The target was a nuclear transport factor 2 family protein from Sphingomonadales: MAITDDNLWQAERRLWMEGAAAYDELVAPDCVMVFPGIGTMDRAGAIAGIENAPRWQELDISETRLVRFGKDVAVLAYRAEARRGDDPAYTCHCSSTYRGADAGWHLIQHQQTVTD

The starting binder was a nanobody (VHH): EVQLVESGGGLVQPGRSLTLSCAASGFSISDYSMGWYRQAPGKQRELVAAIGKTRIAYADSVKGRFTISRDNAKNSIYLQMNSLRPEDTALYYCAAWQLVNNAEMYWGQGTQVTVSS

Folding the sequences together gives this model.
């Protein structure tokens, strides 16, 4: 069964909200991620890093675009606004690339660019 | 002032062991994910081992041979490297990071490990 646009957006939301368990399930072994201040990070570094981070309590995804390339690649672009506790909101523009394979769809690329 | 200082590198014969140490100052490592990266000449820097609160991860090439550990009381991490191979030759960097807003990544200056006959 082909993955739906809604399922891809739900996967993206899980990666923000559910911590290391979502990364275990959804992030491909060959994934490359880019985070502000950190730069590039691989799957293992990201899993360790998210484990030490407090969970986001709220997430708003807006300004969404999803583009498919063939049957097995999808690119998501969006604006994220995330909140936890009394901290100021974290806002960024993001891109994520998912690849479909026999074992399912997995993230192969993610980038956050902070907005001021 | 944040610093990460690696030590314990050197020249060793294949099959031998080394322990790398990384001492942190200017912050508490208990609040950070920590790890070891390495870069051989002409190669990309790669993650060797990472340690979070409970999660530990290793590169496939070192599983079963290397062990990362954390001592929060000494504000230090370690890498026990057993059964060293020539392909483990690299500059080894200690790193600390958080995936929070205002994400930060700190690097040490590196310690050289050379595995040669």
């Amino acid at each position: 069964m082909a993955i739906t646009d809604d399922n891809l957006w739900q996967a993206e939301r899980r990666l923000w909200m559910e911590g290391a368990a979502a990364y275990d399930e959804l992030v491909a072994p060959d994934c490359v991620m880019v985070f502000p201040g950190i730069g590039t990070m691989d799957r293992a570094g990201a899993i360790a890093g998210i484990e030490n981070a407090p969970r986001w309590q709220e997430l708003d995804i807006s300004e969404t675009r999803l583009v498919r390339f063939g049957k097995d690649v999808a690119v998501l672009a969006y604006r994220a606004e995330a909140r936890r506790g009394d901290d100021p909101a974290y806002t960024c523009h993001c891109s994520s690339t998912y690849r479909g394979a026999d074992a399912g769809w997995h993230l192969i690329q993610h980038q956050q660019t902070v907005t001021d | 002032e944040v610093q990460l200082v690696e030590s314990g590198g050197g020249l060793v014969q294949p099959g031998r062991s080394l322990t790398l140490s990384c001492a942190a100052s200017g912050f508490s490592i208990s609040d950070y994910s920590m790890g070891w990266y390495r870069q051989a000449p002409g190669k990309q820097r790669e993650l060797v081992a990472a340690i979070g609160k409970t999660r530990i991860a290793y590169a496939d090439s070192v599983k079963g041979r290397f062990t990362i550990s954390r001592d929060n009381a000494k504000n230090s991490i370690y890498l026990q490297m057993n059964s060293l191979r020539p392909e483990d030759t690299a500059l080894y960097y200690c790193a600390a990071w958080q995936l929070v807003n205002n994400a930060e990544m700190y690097w040490g200056q590196g310690t050289q490990v050379t595995v040669s006959s």

The site centred on the target helix running from A44 to E51, together with the following loop and nearby residues including D24, F35, I38 and M41. Numbering is sequential along each chain and follows no antibody scheme. All structures and binding effects described here were computed, not measured.

## Candidate 1: G52N

Binder G52, in CDR2, lay in light contact with target A48, E51 and N52. With G52N, predicted binding deteriorated sharply relative to the starting sequence, which remained the working design. No reliable pose emerged, possibly because there was no room for a side chain against the helix.

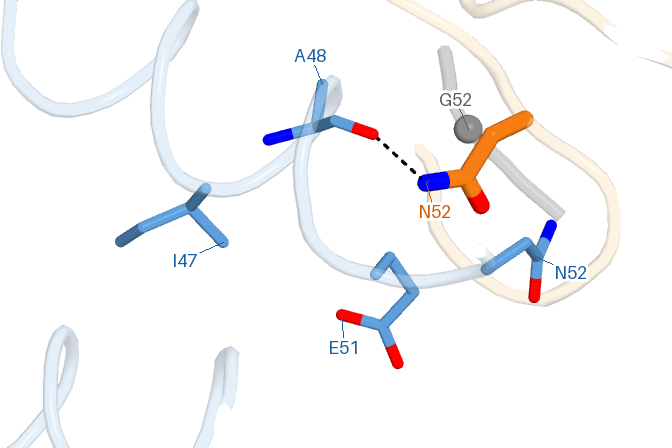
G52N beside target I47, A48, E51 and N52, with the old residue in gray, the new one in orange and target residues in blue. The close-ups each come from a single predicted structure, whose polar contacts are dashed; a bond that most other predictions lack is treated as absent in the text.

## Candidate 2: G52K

G52K put a long, flexible cation in place of the same glycine. The substitution greatly reduced predicted binding. The complex could not be modelled with confidence, and the nearby negative charge of target E51 apparently did not offset the added bulk.

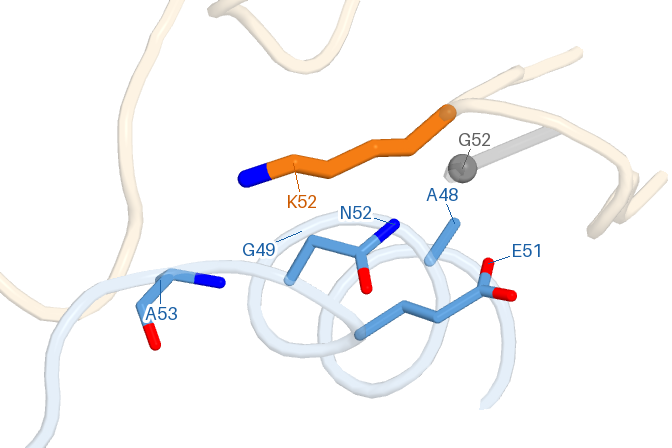
G52K with target A48, G49, E51, N52 and A53.

## Candidate 3: T54H

Binder T54, in CDR2, hydrogen-bonded to target E51 through both backbone and side chain. With T54H, the nanobody was predicted to bind much as before, and threonine was retained. Histidine preserved the backbone bond while binder R55 gained contact with target A20, suggesting that the hydroxyl was dispensable.

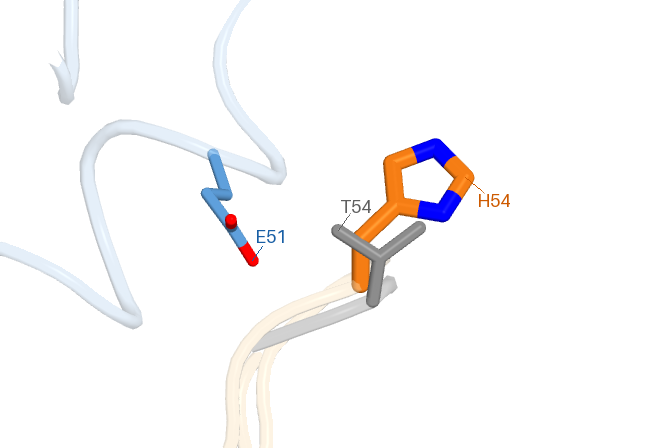
T54H next to target E51.

## Candidate 4: W97F

Binder W97, in CDR3, rested against target M41 and G45 and hydrogen-bonded to the G45 backbone. Predicted binding improved with W97F, which entered the working design.

Phenylalanine gave up that bond but packed against target I38, M41 and G49. Among other shifts, the backbone of binder S30 bonded to target N52, while binder V100 left target A53 and R84. The smaller side chain may have fitted this hydrophobic patch more easily.

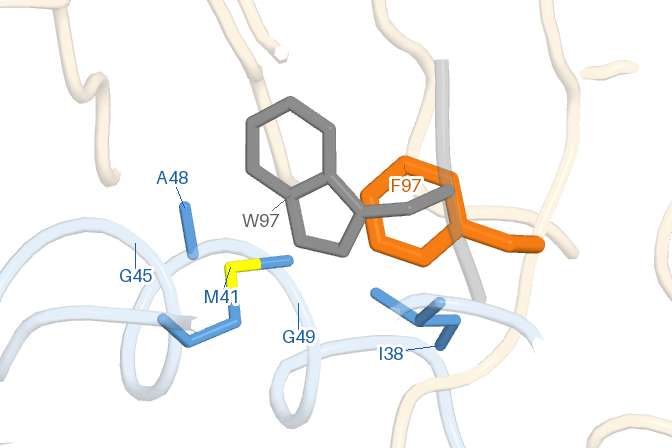
W97F among target I38, M41, G45, A48 and G49.

## Candidate 5: R55Y

Binder R55, in CDR2, formed salt bridges with target D24 and E51 and lay along I47, A48 and E51. R55Y reduced predicted binding and was set aside. Tyrosine kept that packing and a backbone hydrogen bond to E51, so the loss of charge pairing was the likely cause.

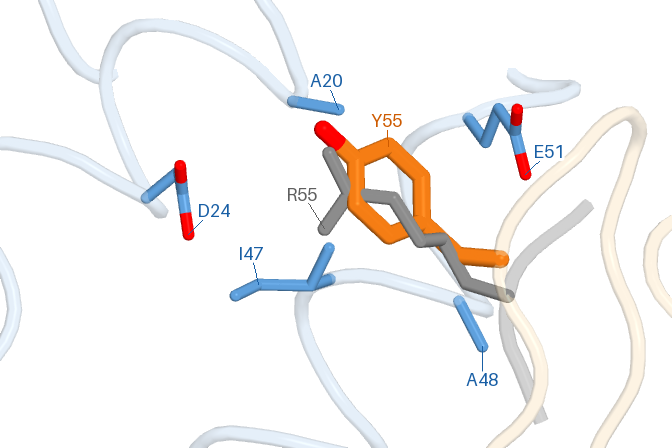
R55Y with target A20, D24, I47, A48 and E51.

## Candidate 6: Y32K

Binder Y32, in CDR1, only grazed target N52. The Y32K variant was expected to bind about as tightly as the working design and was not adopted. Lysine was similarly peripheral, which probably explained the tolerance. The salt bridge from binder R55 to target E51 disappeared without evident cost.

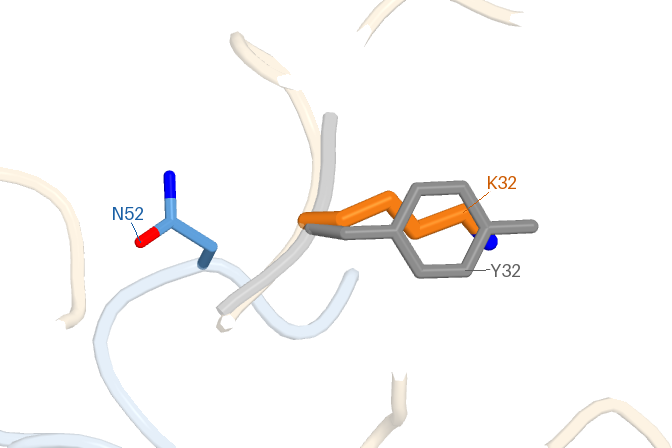
Y32K near target N52.

## Candidate 7: S33N

Binder S33, in CDR1, sat against target G49 and hydrogen-bonded to the backbone of A48 and G49. Predicted binding deteriorated with S33N, so serine stayed. Asparagine bonded to the backbone of G49 and N52 instead, and binder S30 and K53 lost their backbone bonds to N52. The larger residue appeared to disturb a closely fitted polar network.

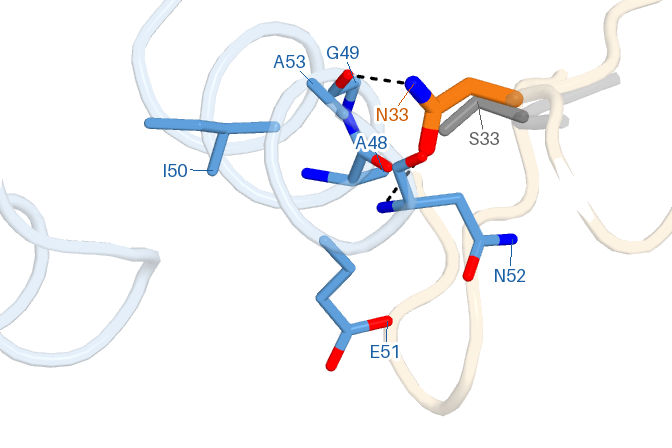
S33N beside target residues A48 through A53.

## Candidate 8: A50P, L99K and N101L

Three binder residues changed together. A50 had brushed target A48, and N101 had leaned on R84. L99 had packed against target F35, M41, A46, G49 and I50, sharing a backbone hydrogen bond with G49. The combination left predicted binding essentially as it was and was not carried forward.

The pose shifted, bringing binder P50 against target G45 and A48, and binder L101 against Y23 and F35. Binder K99 touched target W56 and the like-charged R84 and formed a salt bridge with D87. The new leucine may have partly taken over the hydrophobic role of the old one, although individual effects could not be separated.

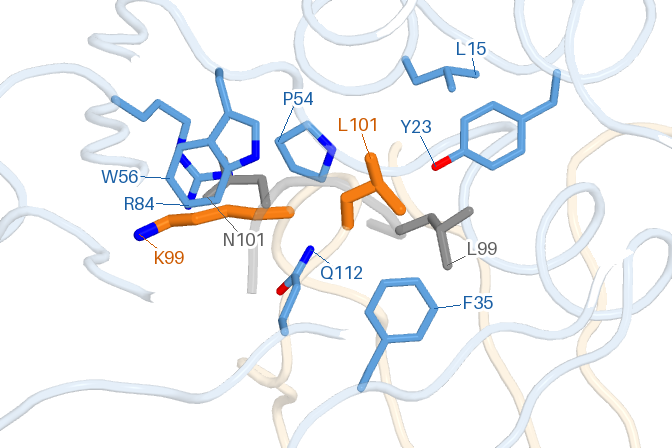
L99K and N101L, with the old binder laid onto the new pose, among target L15, Y23, F35, P54, W56, R84 and Q112.

## Candidate 9: M105N

Binder M105, in CDR3, contacted target I38. With M105N, the nanobody was predicted to bind more tightly, and the substitution was kept. Asparagine still touched I38, and binder N102 gained packing against target Y90, while binder L47 and N101 lost packing against M41 and R84, respectively. These mixed changes did not clearly explain the gain.

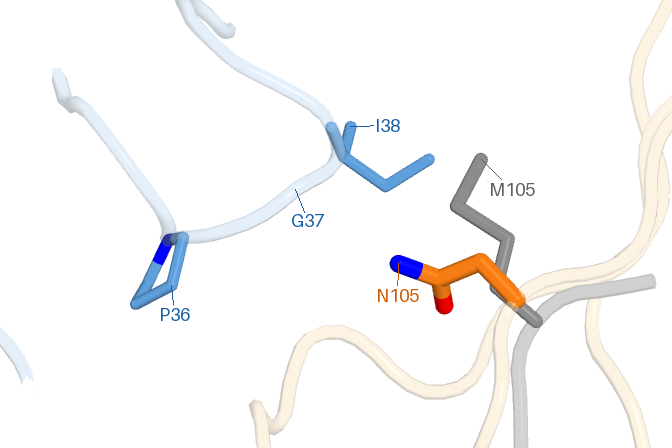
M105N beside target P36, G37 and I38.

## Candidate 10: K53Q

Binder K53, in CDR2, lay against target E51 and used its backbone to hydrogen-bond to E51 and N52. Predicted binding was about unchanged with K53Q, and lysine was retained. Glutamine reproduced these contacts, suggesting that the main chain mattered more here than the charge.

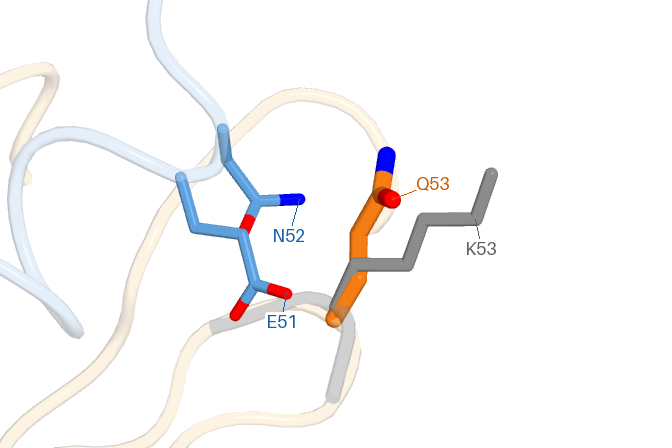
K53Q with target E51 and N52.

## Candidate 11: F97M

Binder F97 covered target I38, M41 and G49. F97M left modelled binding roughly where it was, and phenylalanine stayed. Methionine kept only the G49 contact, and binder N102 and N105 lost packing against target Y90 and I38. The contacts did not explain this tolerance, but a hydrophobic residue smaller than tryptophan seemed sufficient.

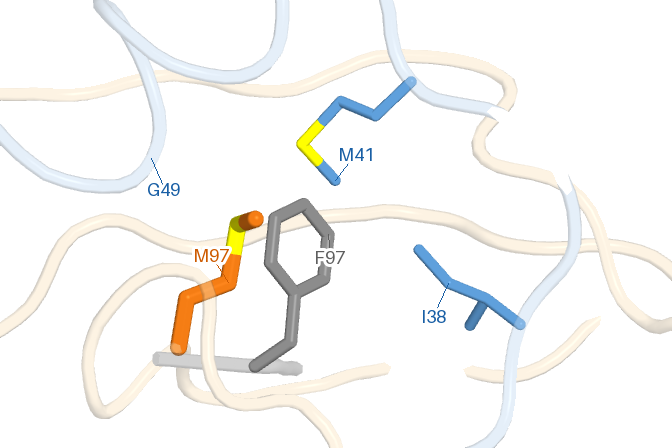
F97M against target I38, M41 and G49.

## Candidate 12: R55Y

In the working design carrying W97F and M105N, binder R55 formed a salt bridge with target D24 and packed along I47, A48 and E51. The R55Y variant was predicted to bind far more loosely and was dropped. Tyrosine preserved the local packing but not the salt bridge, pointing to D24 as the important partner. Binder N105 also lost contact with target I38.

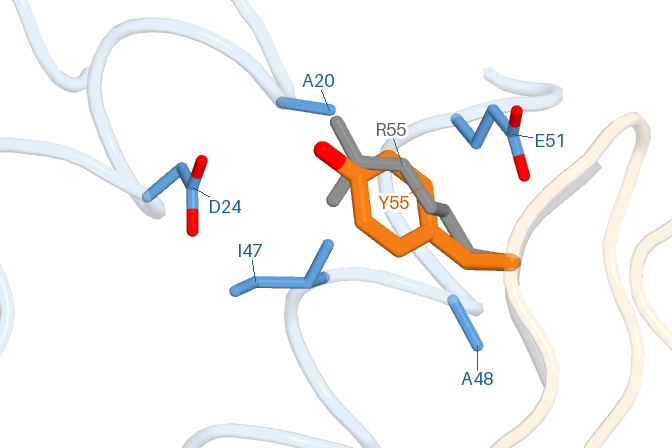
R55Y among target A20, D24, I47, A48 and E51.

## Candidate 13: D31T, Q98Y and N101S

Before these substitutions, binder D31 skimmed target N52, binder Q98 touched A53, and binder N101 rested on Y90. Predicted binding improved, and all three entered the working design.

T31 remained marginal, whereas Y98 spread across target N52, A53 and P54, and S101 hydrogen-bonded to target R84. Binder framework residues Y37 and L47 engaged the target I38 backbone and M41, respectively, and binder L99 reached target Y23. Broader loop coverage and new hydrogen bonds may both have helped, but no single substitution could be credited.

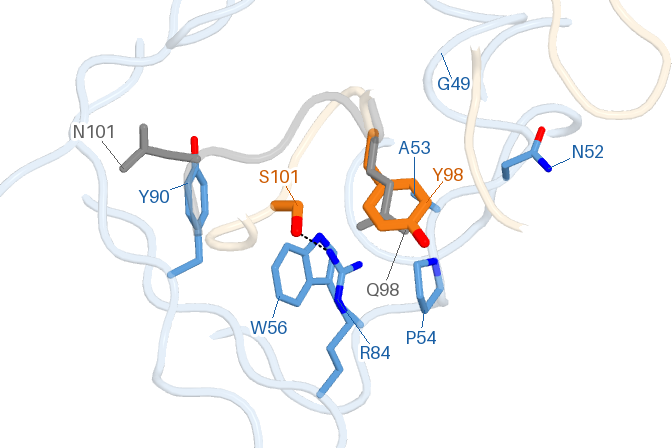
Q98Y and N101S with target G49, N52, A53, P54, W56, R84 and Y90.

## Candidate 14: G52E

Binder G52 still made only glancing contact with target A48, E51 and N52. G52E greatly reduced predicted binding and was discarded. No dependable pose was obtained. Repulsion from E51 was possible, but similar results with neutral, positive and negative side chains made crowding, or a need for glycine's backbone flexibility, more likely.

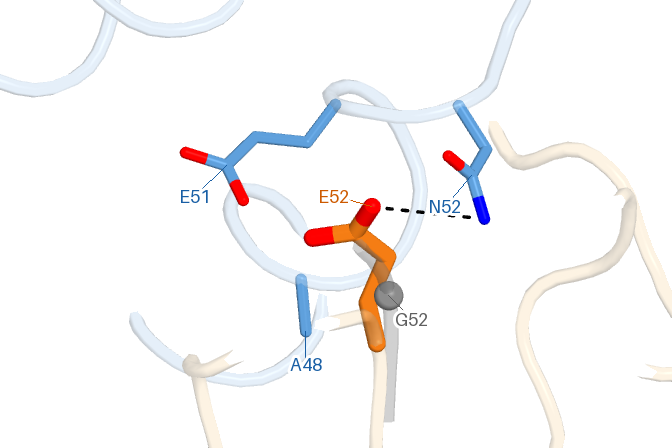
G52E near target A48, E51 and N52.

## Candidate 15: S33Y

S33Y replaced the binder serine that bonded to the backbone of target A48 and G49. The variant was expected to bind much more weakly and was not kept. Tyrosine packed against target M41, A48 and G49 without those bonds. Binder L47 and F97 lost contact with M41, and binder Y37 lost its bond to target I38, suggesting that the ring displaced its neighbours.

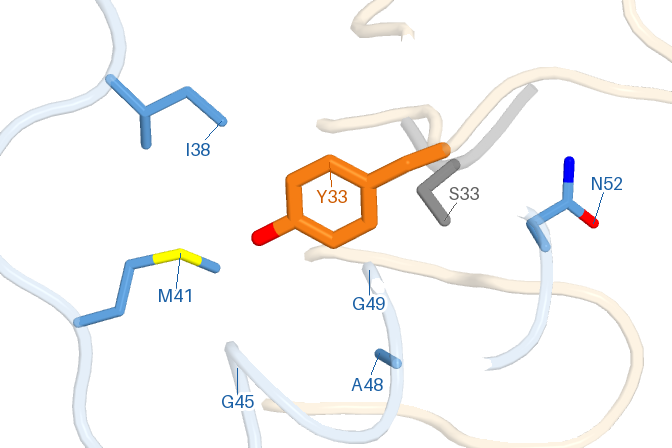
S33Y among target I38, M41, G45, A48, G49 and N52.

## Candidate 16: R55Y

With T31, Y98 and S101 in place, binder R55 still paired with target D24 and lay along I47, A48 and E51. Predicted binding deteriorated sharply with R55Y, and arginine was retained. Tyrosine kept the packing and the backbone bond to E51, while binder V100 exchanged contact with target Q112 for I50. The missing D24 salt bridge, common to all three backgrounds, remained the likeliest cause.

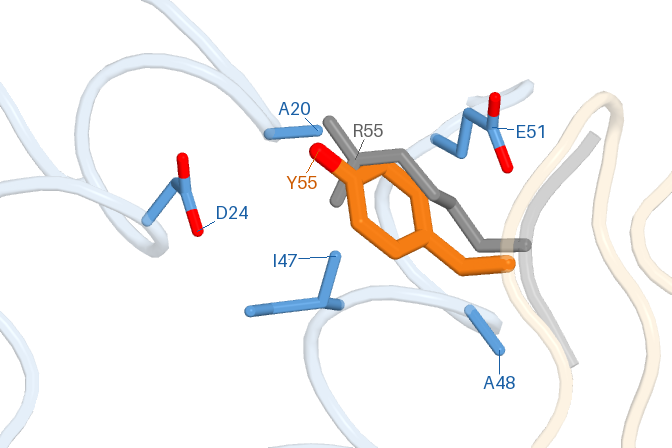
R55Y beside target A20, D24, I47, A48 and E51.

## The best design and the target's preferences

The best design was candidate 13, which carried D31T, W97F, Q98Y, N101S and M105N. Its interface was modelled with confidence, and its predicted binding was far better than that of the starting nanobody.

Its sequence was: EVQLVESGGGLVQPGRSLTLSCAASGFSISTYSMGWYRQAPGKQRELVAAIGKTRIAYADSVKGRFTISRDNAKNSIYLQMNSLRPEDTALYYCAAFYLVSNAENYWGQGTQVTVSS

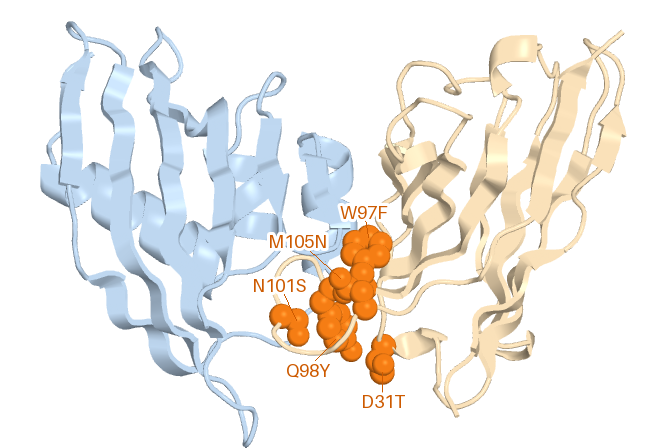
The whole final complex, with the target in pale blue, the binder in pale orange and side chains that differ from the start as orange spheres.

The predictions favored small binder residues against the end of the target helix: glycine at 52, and serine at 33 to hydrogen-bond to the target backbone. They also favored arginine at 55, within reach of target D24. Binder positions 53 and 54 held target E51 through their backbones, and each tolerated the one alternative tried, as did the peripheral position 32.

In CDR3, the predictions favored a medium-sized hydrophobic residue at 97, asparagine over methionine at 105, and Y98 with S101 when introduced alongside T31 in CDR1. Binder L99 and V100 supplied nonpolar contact with the aromatic surface around target F35, although neither was varied alone. The changes to avoid, on these predictions, were adding a side chain at 52, enlarging residue 33, returning to tryptophan at 97, and trading the positive charge at 55 for a neutral ring.